# Fitting a nanobody to an NYN domain-containing protein

How does a binder cover a greasy surface that has charges scattered around it? This site on an NYN domain-containing protein from Tumebacillus spans a helix, a strand and a loop, where hydrocarbon side chains lie beside acids and an arginine. Burying hydrocarbon is generally favorable, but taking water away from a charge has a cost.

The target's sequence: MPRRVIHFQKGRSHEELWNALRDQFQQEYRLVSIDRKGIDSKPQEDAETVVHILEELQWPDAVLIAHGEDCRFARDLAMLAPQRVSALFLVDAPDDVTVQSTRHPFLHVTTADSGRQDPFVLENSALLPEVFHAFCTLRLRG

The starting nanobody's sequence: DVQLQASGGGSVQAGGSLRLSCVASQNVLDFDAVGWYRQVPGSQRERVALILFTVPEYAGSVEGRFTISRDNAKNSIYLQMNNLKPEDSAVYYCRADRYGSYWGQGTQVTVSS

Predicted structure:
Amino acid sequence: MPRRVIHFQKGRSHEELWNALRDQFQQEYRLVSIDRKGIDSKPQEDAETVVHILEELQWPDAVLIAHGEDCRFARDLAMLAPQRVSALFLVDAPDDVTVQSTRHPFLHVTTADSGRQDPFVLENSALLPEVFHAFCTLRLRG
Amino acid sequence: DVQLQASGGGSVQAGGSLRLSCVASQNVLDFDAVGWYRQVPGSQRERVALILFTVPEYAGSVEGRFTISRDNAKNSIYLQMNNLKPEDSAVYYCRADRYGSYWGQGTQVTVSS
Repeated sequence: MPRRVIHFQKGRSHEELWNALRDQFQQEYRLVSIDRKGIDSKPQEDAETVVHILEELQWPDAVLIAHGEDCRFARDLAMLAPQRVSALFLVDAPDDVTVQSTRHPFLHVTTADSGRQDPFVLENSALLPEVFHAFCTLRLRG
Repeated sequence: DVQLQASGGGSVQAGGSLRLSCVASQNVLDFDAVGWYRQVPGSQRERVALILFTVPEYAGSVEGRFTISRDNAKNSIYLQMNNLKPEDSAVYYCRADRYGSYWGQGTQVTVSS
């Protein structure tokens, strides 16, 4: 069964990157991108909206992919609806976005696009789908 | 806690090779990332190579010349450095990450003309 994945995007940002996940691993993942332009900024209402989307898809849960400030949405969803989130893959999250307390499997990836001088930085963001696949394979059950 | 011990540095002429080793106190597959960094006095440490899960990435200045690898049976991380240049002279540090960063002690590499 394909792994269920939700990518939070603003407009069409990072859409081409994560479409590569479908192309490179097409039998492994079922990816849905949610455009946050249409989602209310209140965390409780945002979580209810995503839960309704999961219900329409008939998905019990999903792995969440988020970039930048959208990582805050992913964390908030994991706190408000923890049974709907199987793992968090967070790219360039703000320093104040912490997810350890949610008890979900997670990975924080810092890329060169963040502008941070973190010595552990992924320089080639085109590798993110391959890193995501490795994370799912090595850290997640099925 | 996590301990990393780096070794294998030394002096070599330009064009030569060295292999750095870093022994971890636990299984290297337990880390999300492992890597090698280097530092010249007066500068910040710079990334040389890393493995994020199974995905390797190299600094542009060493790509094609250096190879990072790991050996789970020996709890070790390696950096094979070929075609060394004087610019590669630095103190080399290994690093491992899981919910935090752990650093090895440095090993000096000196490449002479």

Every structure and outcome here comes from computation, and none from a laboratory measurement. Residues are numbered sequentially along each chain, without an antibody numbering scheme, and belong to the nanobody unless marked as the target's. Each design is built on the running best, initially the starting nanobody, and compared with it.

## CDR1 and its surroundings

What happens with phenylalanine in place of Asp30 and isoleucine in place of Phe31, both in CDR1? Predicted affinity falls sharply. Asp30 only grazes the target's Arg139, while Phe31 makes a backbone hydrogen bond to it. Isoleucine has the same backbone atoms, so the pair may disturb the loop's shape, but the new complex is too uncertain to show this.

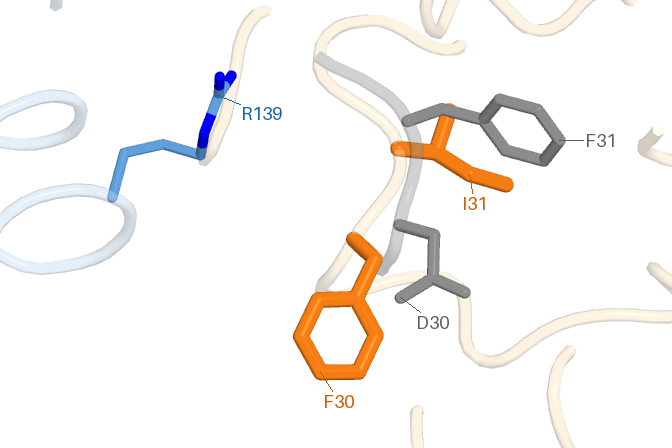
Phenylalanine in place of Asp30 and isoleucine in place of Phe31 near target Arg139, with old side chains gray, new ones orange and target residues blue. The close-ups each come from a single predicted structure, whose polar contacts are dashed; the text counts only contacts that most of the models share.

How about valine in place of Asp32 in CDR1, with methionine in place of Leu52 in CDR2? The modelled interaction gets much weaker, and the nanobody cannot be placed reliably. In the running best, Asp32 rests against the target's Leu107 and forms a salt bridge with its Arg139, while Leu52 meets target Val131. Valine cannot pair with a charge, and methionine is more flexible than leucine, so either could contribute.

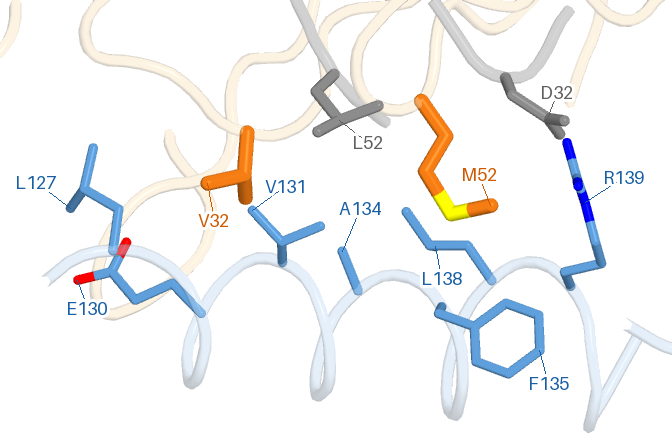
Valine in place of Asp32 and methionine in place of Leu52, beside the target helix bearing Val131 and Arg139.

## CDR2 and the target's helix

Suppose CDR2 has leucine in place of Glu57: what follows? This is predicted to weaken binding greatly. Glu57 lies against the target's Leu122, Glu123 and Leu127, and hydrogen bonds to the target backbone at Glu123 and Asn124. A leucine side chain cannot make those bonds, which probably explains why no dependable arrangement emerges.

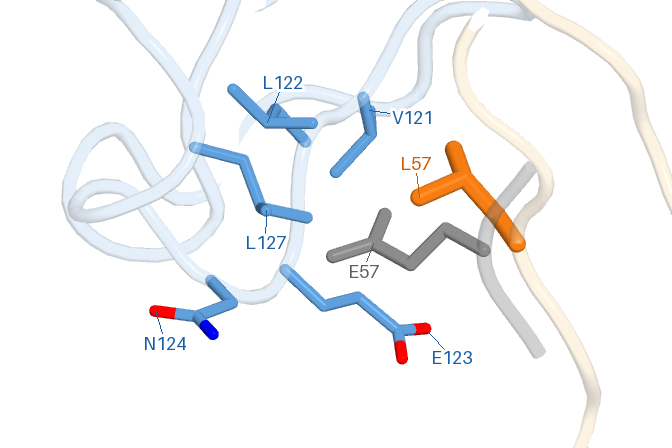
Leucine in place of Glu57, with target Leu122, Glu123, Asn124 and Leu127.

What would you expect from aspartate in place of Thr54 in CDR2 and asparagine in place of Asp97 in CDR3? Predicted affinity falls. With either side chain, position 54 only brushes the target's Ala134 and Leu138, and position 97 stays against target Phe120. One negative charge is added and another removed, but the contacts do not explain the loss.

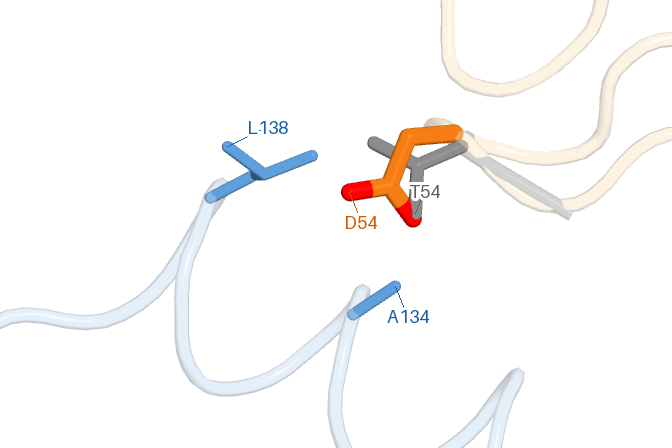
Aspartate in place of Thr54, near target Ala134 and Leu138.

And one step along CDR2, with aspartate in place of Val55? The modelled interaction becomes far weaker, leaving no trustworthy structure. Val55 nestles among the target's Leu127, Glu130 and Val131. An aspartate there would probably pay twice, shedding water beside hydrocarbon and approaching another acid.

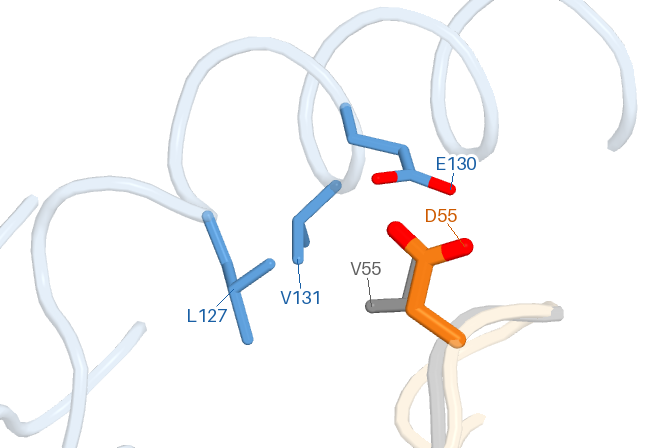
Aspartate in place of Val55, laid onto the earlier design's pose beside target Leu127, Glu130 and Val131.

What comes of phenylalanine in place of both Leu52 and Val55? Predicted affinity drops steeply, and the nanobody's position becomes uncertain. Both original side chains touch the target's Val131. Two rings keep the hydrophobic character but may crowd this stretch of helix, though neither can be blamed individually.

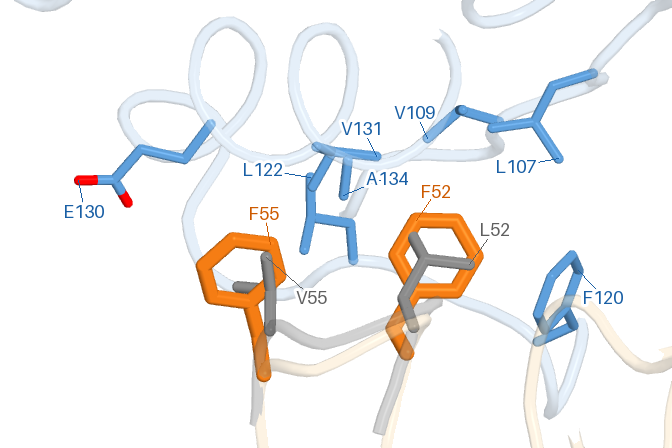
Phenylalanine in place of Leu52 and Val55, amid target residues including Leu122, Glu130 and Val131.

## CDR3 and its neighbors

How does the nanobody fare with glutamine in place of Asp32 in CDR1 and tyrosine in place of Arg98 in CDR3? Binding is predicted to weaken severely, with no reliable complex to inspect. Arg98 sits near the target's Arg139, so removing its positive charge might ease a repulsion. Yet glutamine gives up the salt bridge to that same arginine, which may outweigh any relief. The starting nanobody remains the running best.

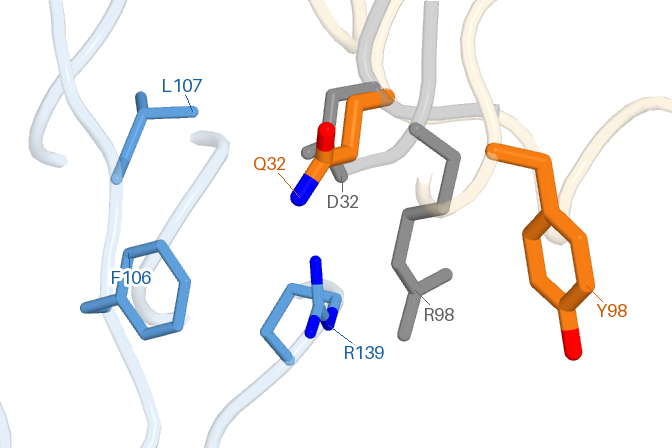
Glutamine in place of Asp32 and tyrosine in place of Arg98, with target Phe106, Leu107 and Arg139.

What of isoleucine in place of Leu50 in CDR2, together with phenylalanine in place of Arg95 in CDR3? Predicted affinity rises, and both substitutions enter the running best. Position 50 touches the target's Phe120 before and after. Arg95 lies against that ring too and forms a salt bridge with target Asp118, whereas Phe95 settles on target Pro119. Framework Trp103 also reaches this proline, and Arg98 comes to rest against target Arg139. Aromatic rings stack well on proline, which may more than repay the lost salt bridge.

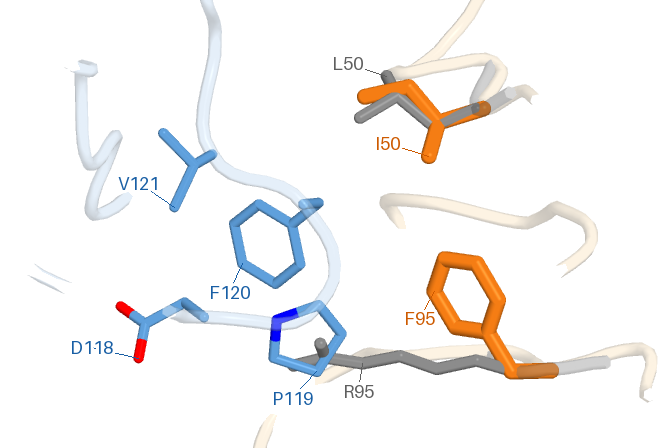
Isoleucine in place of Leu50 and phenylalanine in place of Arg95, along the target loop from Asp118 to Val121.

What does histidine in place of Tyr99 do in CDR3? Predicted affinity holds about level, so the running best keeps its tyrosine. Either ring leans on the target's Phe106, suggesting that the smaller one suffices for this contact.

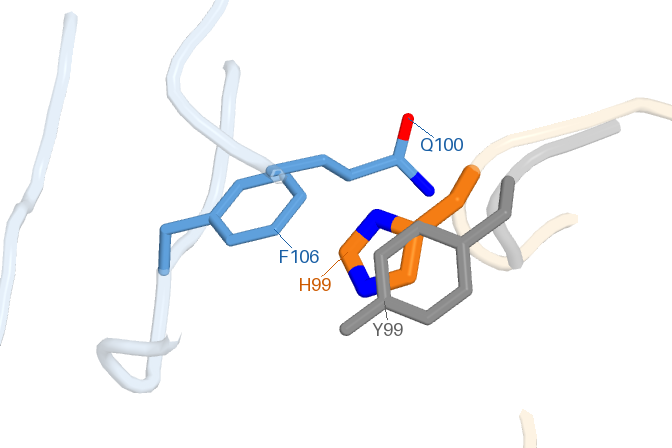
Histidine in place of Tyr99, near target Gln100 and Phe106.

What if CDR2 has leucine in place of Ile50, as it does in the starting sequence? The modelled interaction gets stronger, and this becomes the running best. Both isomers contact the target's Phe120, and Trp103 loses its hold on target Pro119, so the contacts offer no clear reason. The design does isolate Phe95, however. That is now the only difference from the start, so it accounts for the net predicted gain so far.

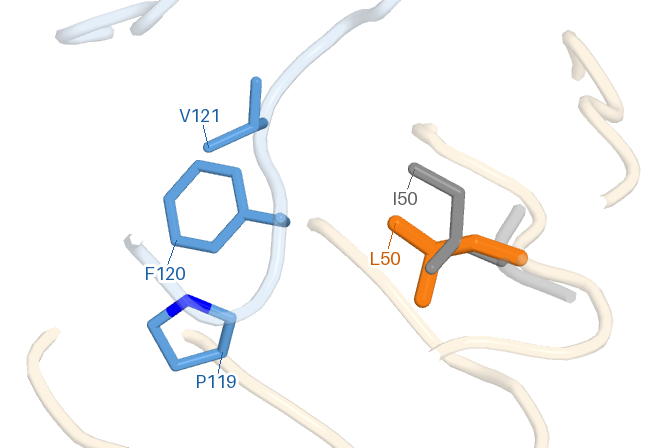
Leucine in place of Ile50, beside target Pro119, Phe120 and Val121.

Where do phenylalanine in place of Arg98 and aspartate in place of Ser101, both in CDR3, take us? Predicted affinity falls a long way. Arg98 lies against the target's Arg139 despite their like charges, but Phe98 finds no lasting partner. Ser101 skims target Pro119, and Asp101 only skims that proline and target Phe120. Phe95 gains contact with the latter, while Tyr99 leaves target Phe106. Arg98 may help position the loop, although the new acid could equally be responsible.

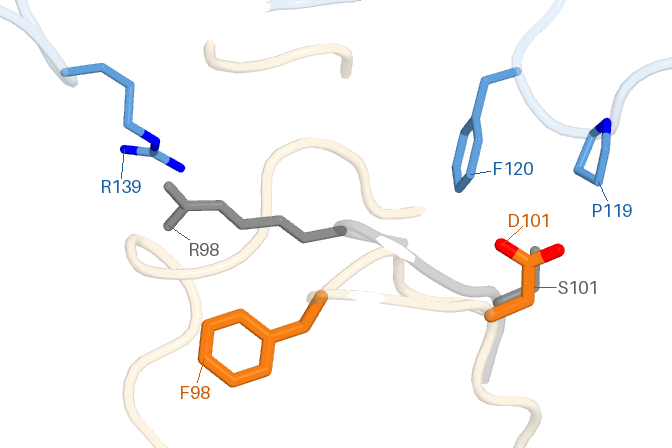
Phenylalanine in place of Arg98 and aspartate in place of Ser101, with target Pro119, Phe120 and Arg139.

## The acidic side chains of CDR1 and CDR2

What is the effect of serine in place of Asp32? Binding is predicted to weaken drastically, and no convincing placement remains. Serine is polar, but it is short and uncharged, so it loses the salt bridge to the target's Arg139 and may not reach its Leu107. This single substitution suggests that losing Asp32 could also explain the earlier valine and glutamine designs.

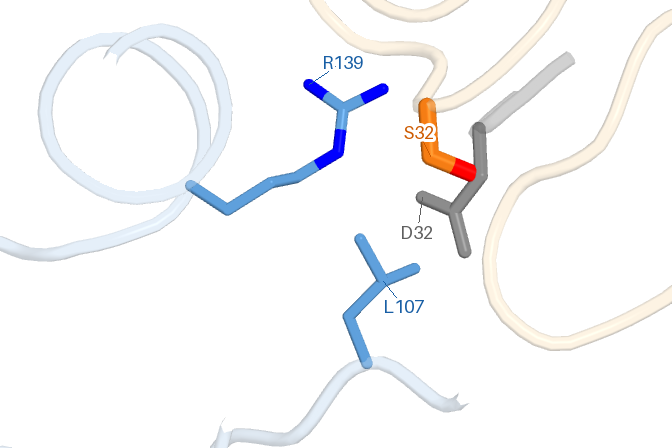
Serine in place of Asp32, near target Leu107 and Arg139.

How does CDR2 respond to valine in place of Leu50 and aspartate in place of Glu57? The modelled interaction is about as strong as before, and the running best stands. Val50 loses leucine's contact with the target's Phe120 and finds no steady replacement, while Leu52 picks up target Val109. Asp57 keeps the glutamate's contacts, including the hydrogen bonds to the target backbone at Glu123 and Asn124. Set beside the leucine at 57, this suggests that the carboxylate matters more than the length of its tether.

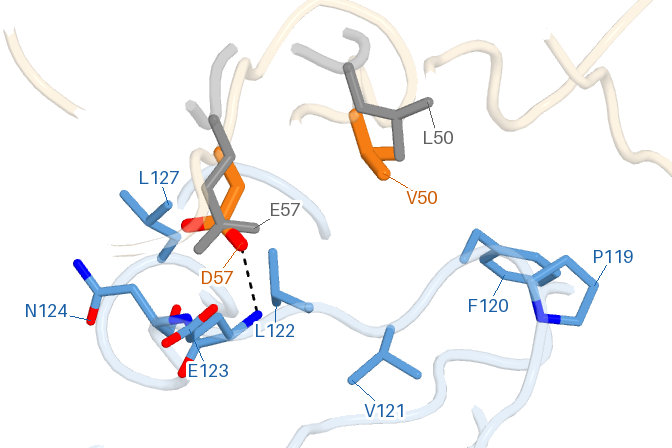
Valine in place of Leu50 and aspartate in place of Glu57, with target residues including Phe120, Glu123 and Asn124.

## The target's strand and helix

What changes with arginine in place of Tyr99 in CDR3? Predicted affinity is essentially unchanged, and the substitution is not kept. Arginine rests on the target's Phe106 just as tyrosine and histidine do. All three have a flat group, which may be enough here.

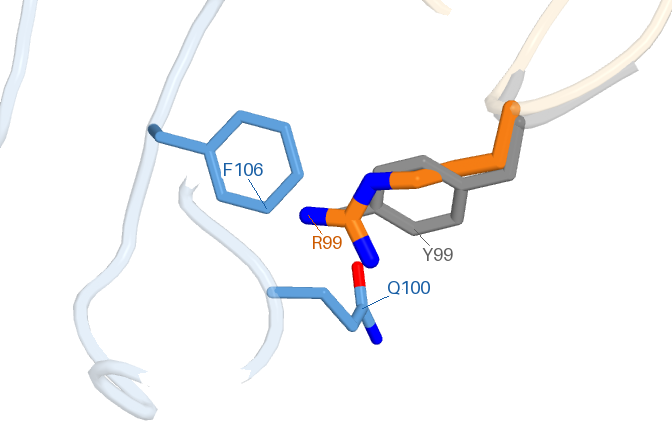
Arginine in place of Tyr99, near target Gln100 and Phe106.

What about serine in place of Thr54 in CDR2 and alanine in place of Ser101 in CDR3? The modelled interaction weakens greatly. Position 54 still only grazes the target's Ala134 and Leu138. Ala101 sits more closely on target Pro119 than serine does, and Trp103 joins it, but Val55 and Glu57 both lose target Leu127. The nanobody may be tipping away from the helix, through either substitution or both.

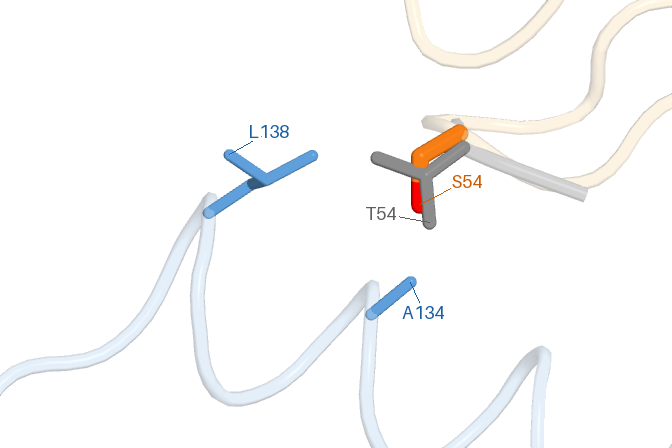
Serine in place of Thr54, near target Ala134 and Leu138.

And isoleucine in place of Val55 in CDR2, with histidine in place of Tyr99 in CDR3? The pair is predicted to strengthen binding, and both are carried forward. Ile55 keeps valine's contacts with the target's Glu130 and Val131, though not its Leu127. His99 stays on target Phe106 and adds a hydrogen bond to its backbone.

The contacts along the target's loop shift as well. Ala33 moves from target Phe120 to target Val121. Framework Tyr37 meets target Asp118 and switches its hydrogen bond from the backbone of target Pro119 to that of target Phe120, while Arg47 loses one to the backbone of target Val121. Histidine alone makes little difference in an earlier design, so isoleucine's extra carbon may help, but that design has Ile50, and the credit here stays with the pair.

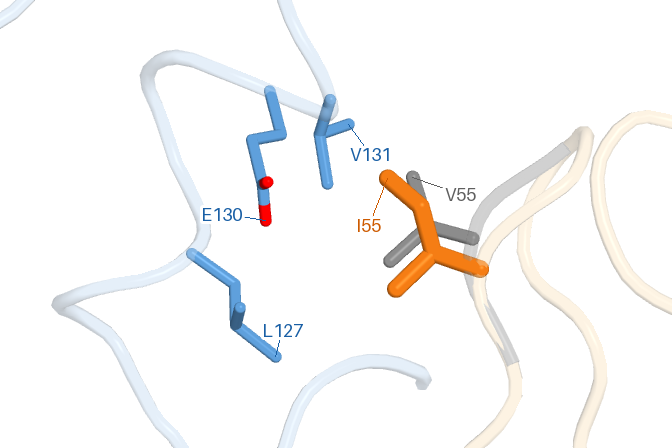
Isoleucine in place of Val55, beside target Leu127, Glu130 and Val131.

## The whole interface

The best design overall has isoleucine in place of Val55, phenylalanine in place of Arg95 and histidine in place of Tyr99. Its predicted affinity is far above the starting nanobody's, and its interface is modelled with confidence.

Its sequence: DVQLQASGGGSVQAGGSLRLSCVASQNVLDFDAVGWYRQVPGSQRERVALILFTIPEYAGSVEGRFTISRDNAKNSIYLQMNNLKPEDSAVYYCFADRHGSYWGQGTQVTVSS

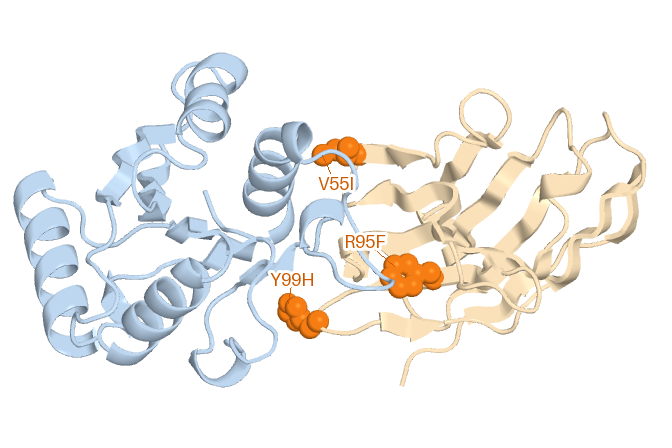
The final complex, with the target pale blue, the nanobody pale orange and the side chains that differ from the start as orange spheres.

So what does this target want from a binder? The predictions favor two acidic anchors: aspartate at 32, paired with the target's Arg139, and glutamate or perhaps aspartate at 57, bonded to the target backbone at Glu123 and Asn124. Along the helix they favor medium-sized aliphatic side chains at 52 and 55. These flank Phe53, which is never varied but lies broadly against the target's helix and strand.

Facing the target's Pro119 and Val121, the predictions prefer phenylalanine to arginine at 95, with leucine over isoleucine at 50. Position 99 accepts tyrosine, histidine or arginine against target Phe106.

They argue against removing either anchor's charge, putting an acid at 55, or placing rings at both 52 and 55. They also counsel caution at Asp30, Phe31, Thr54, Asp97, Arg98 and Ser101, although the evidence there comes only from paired substitutions.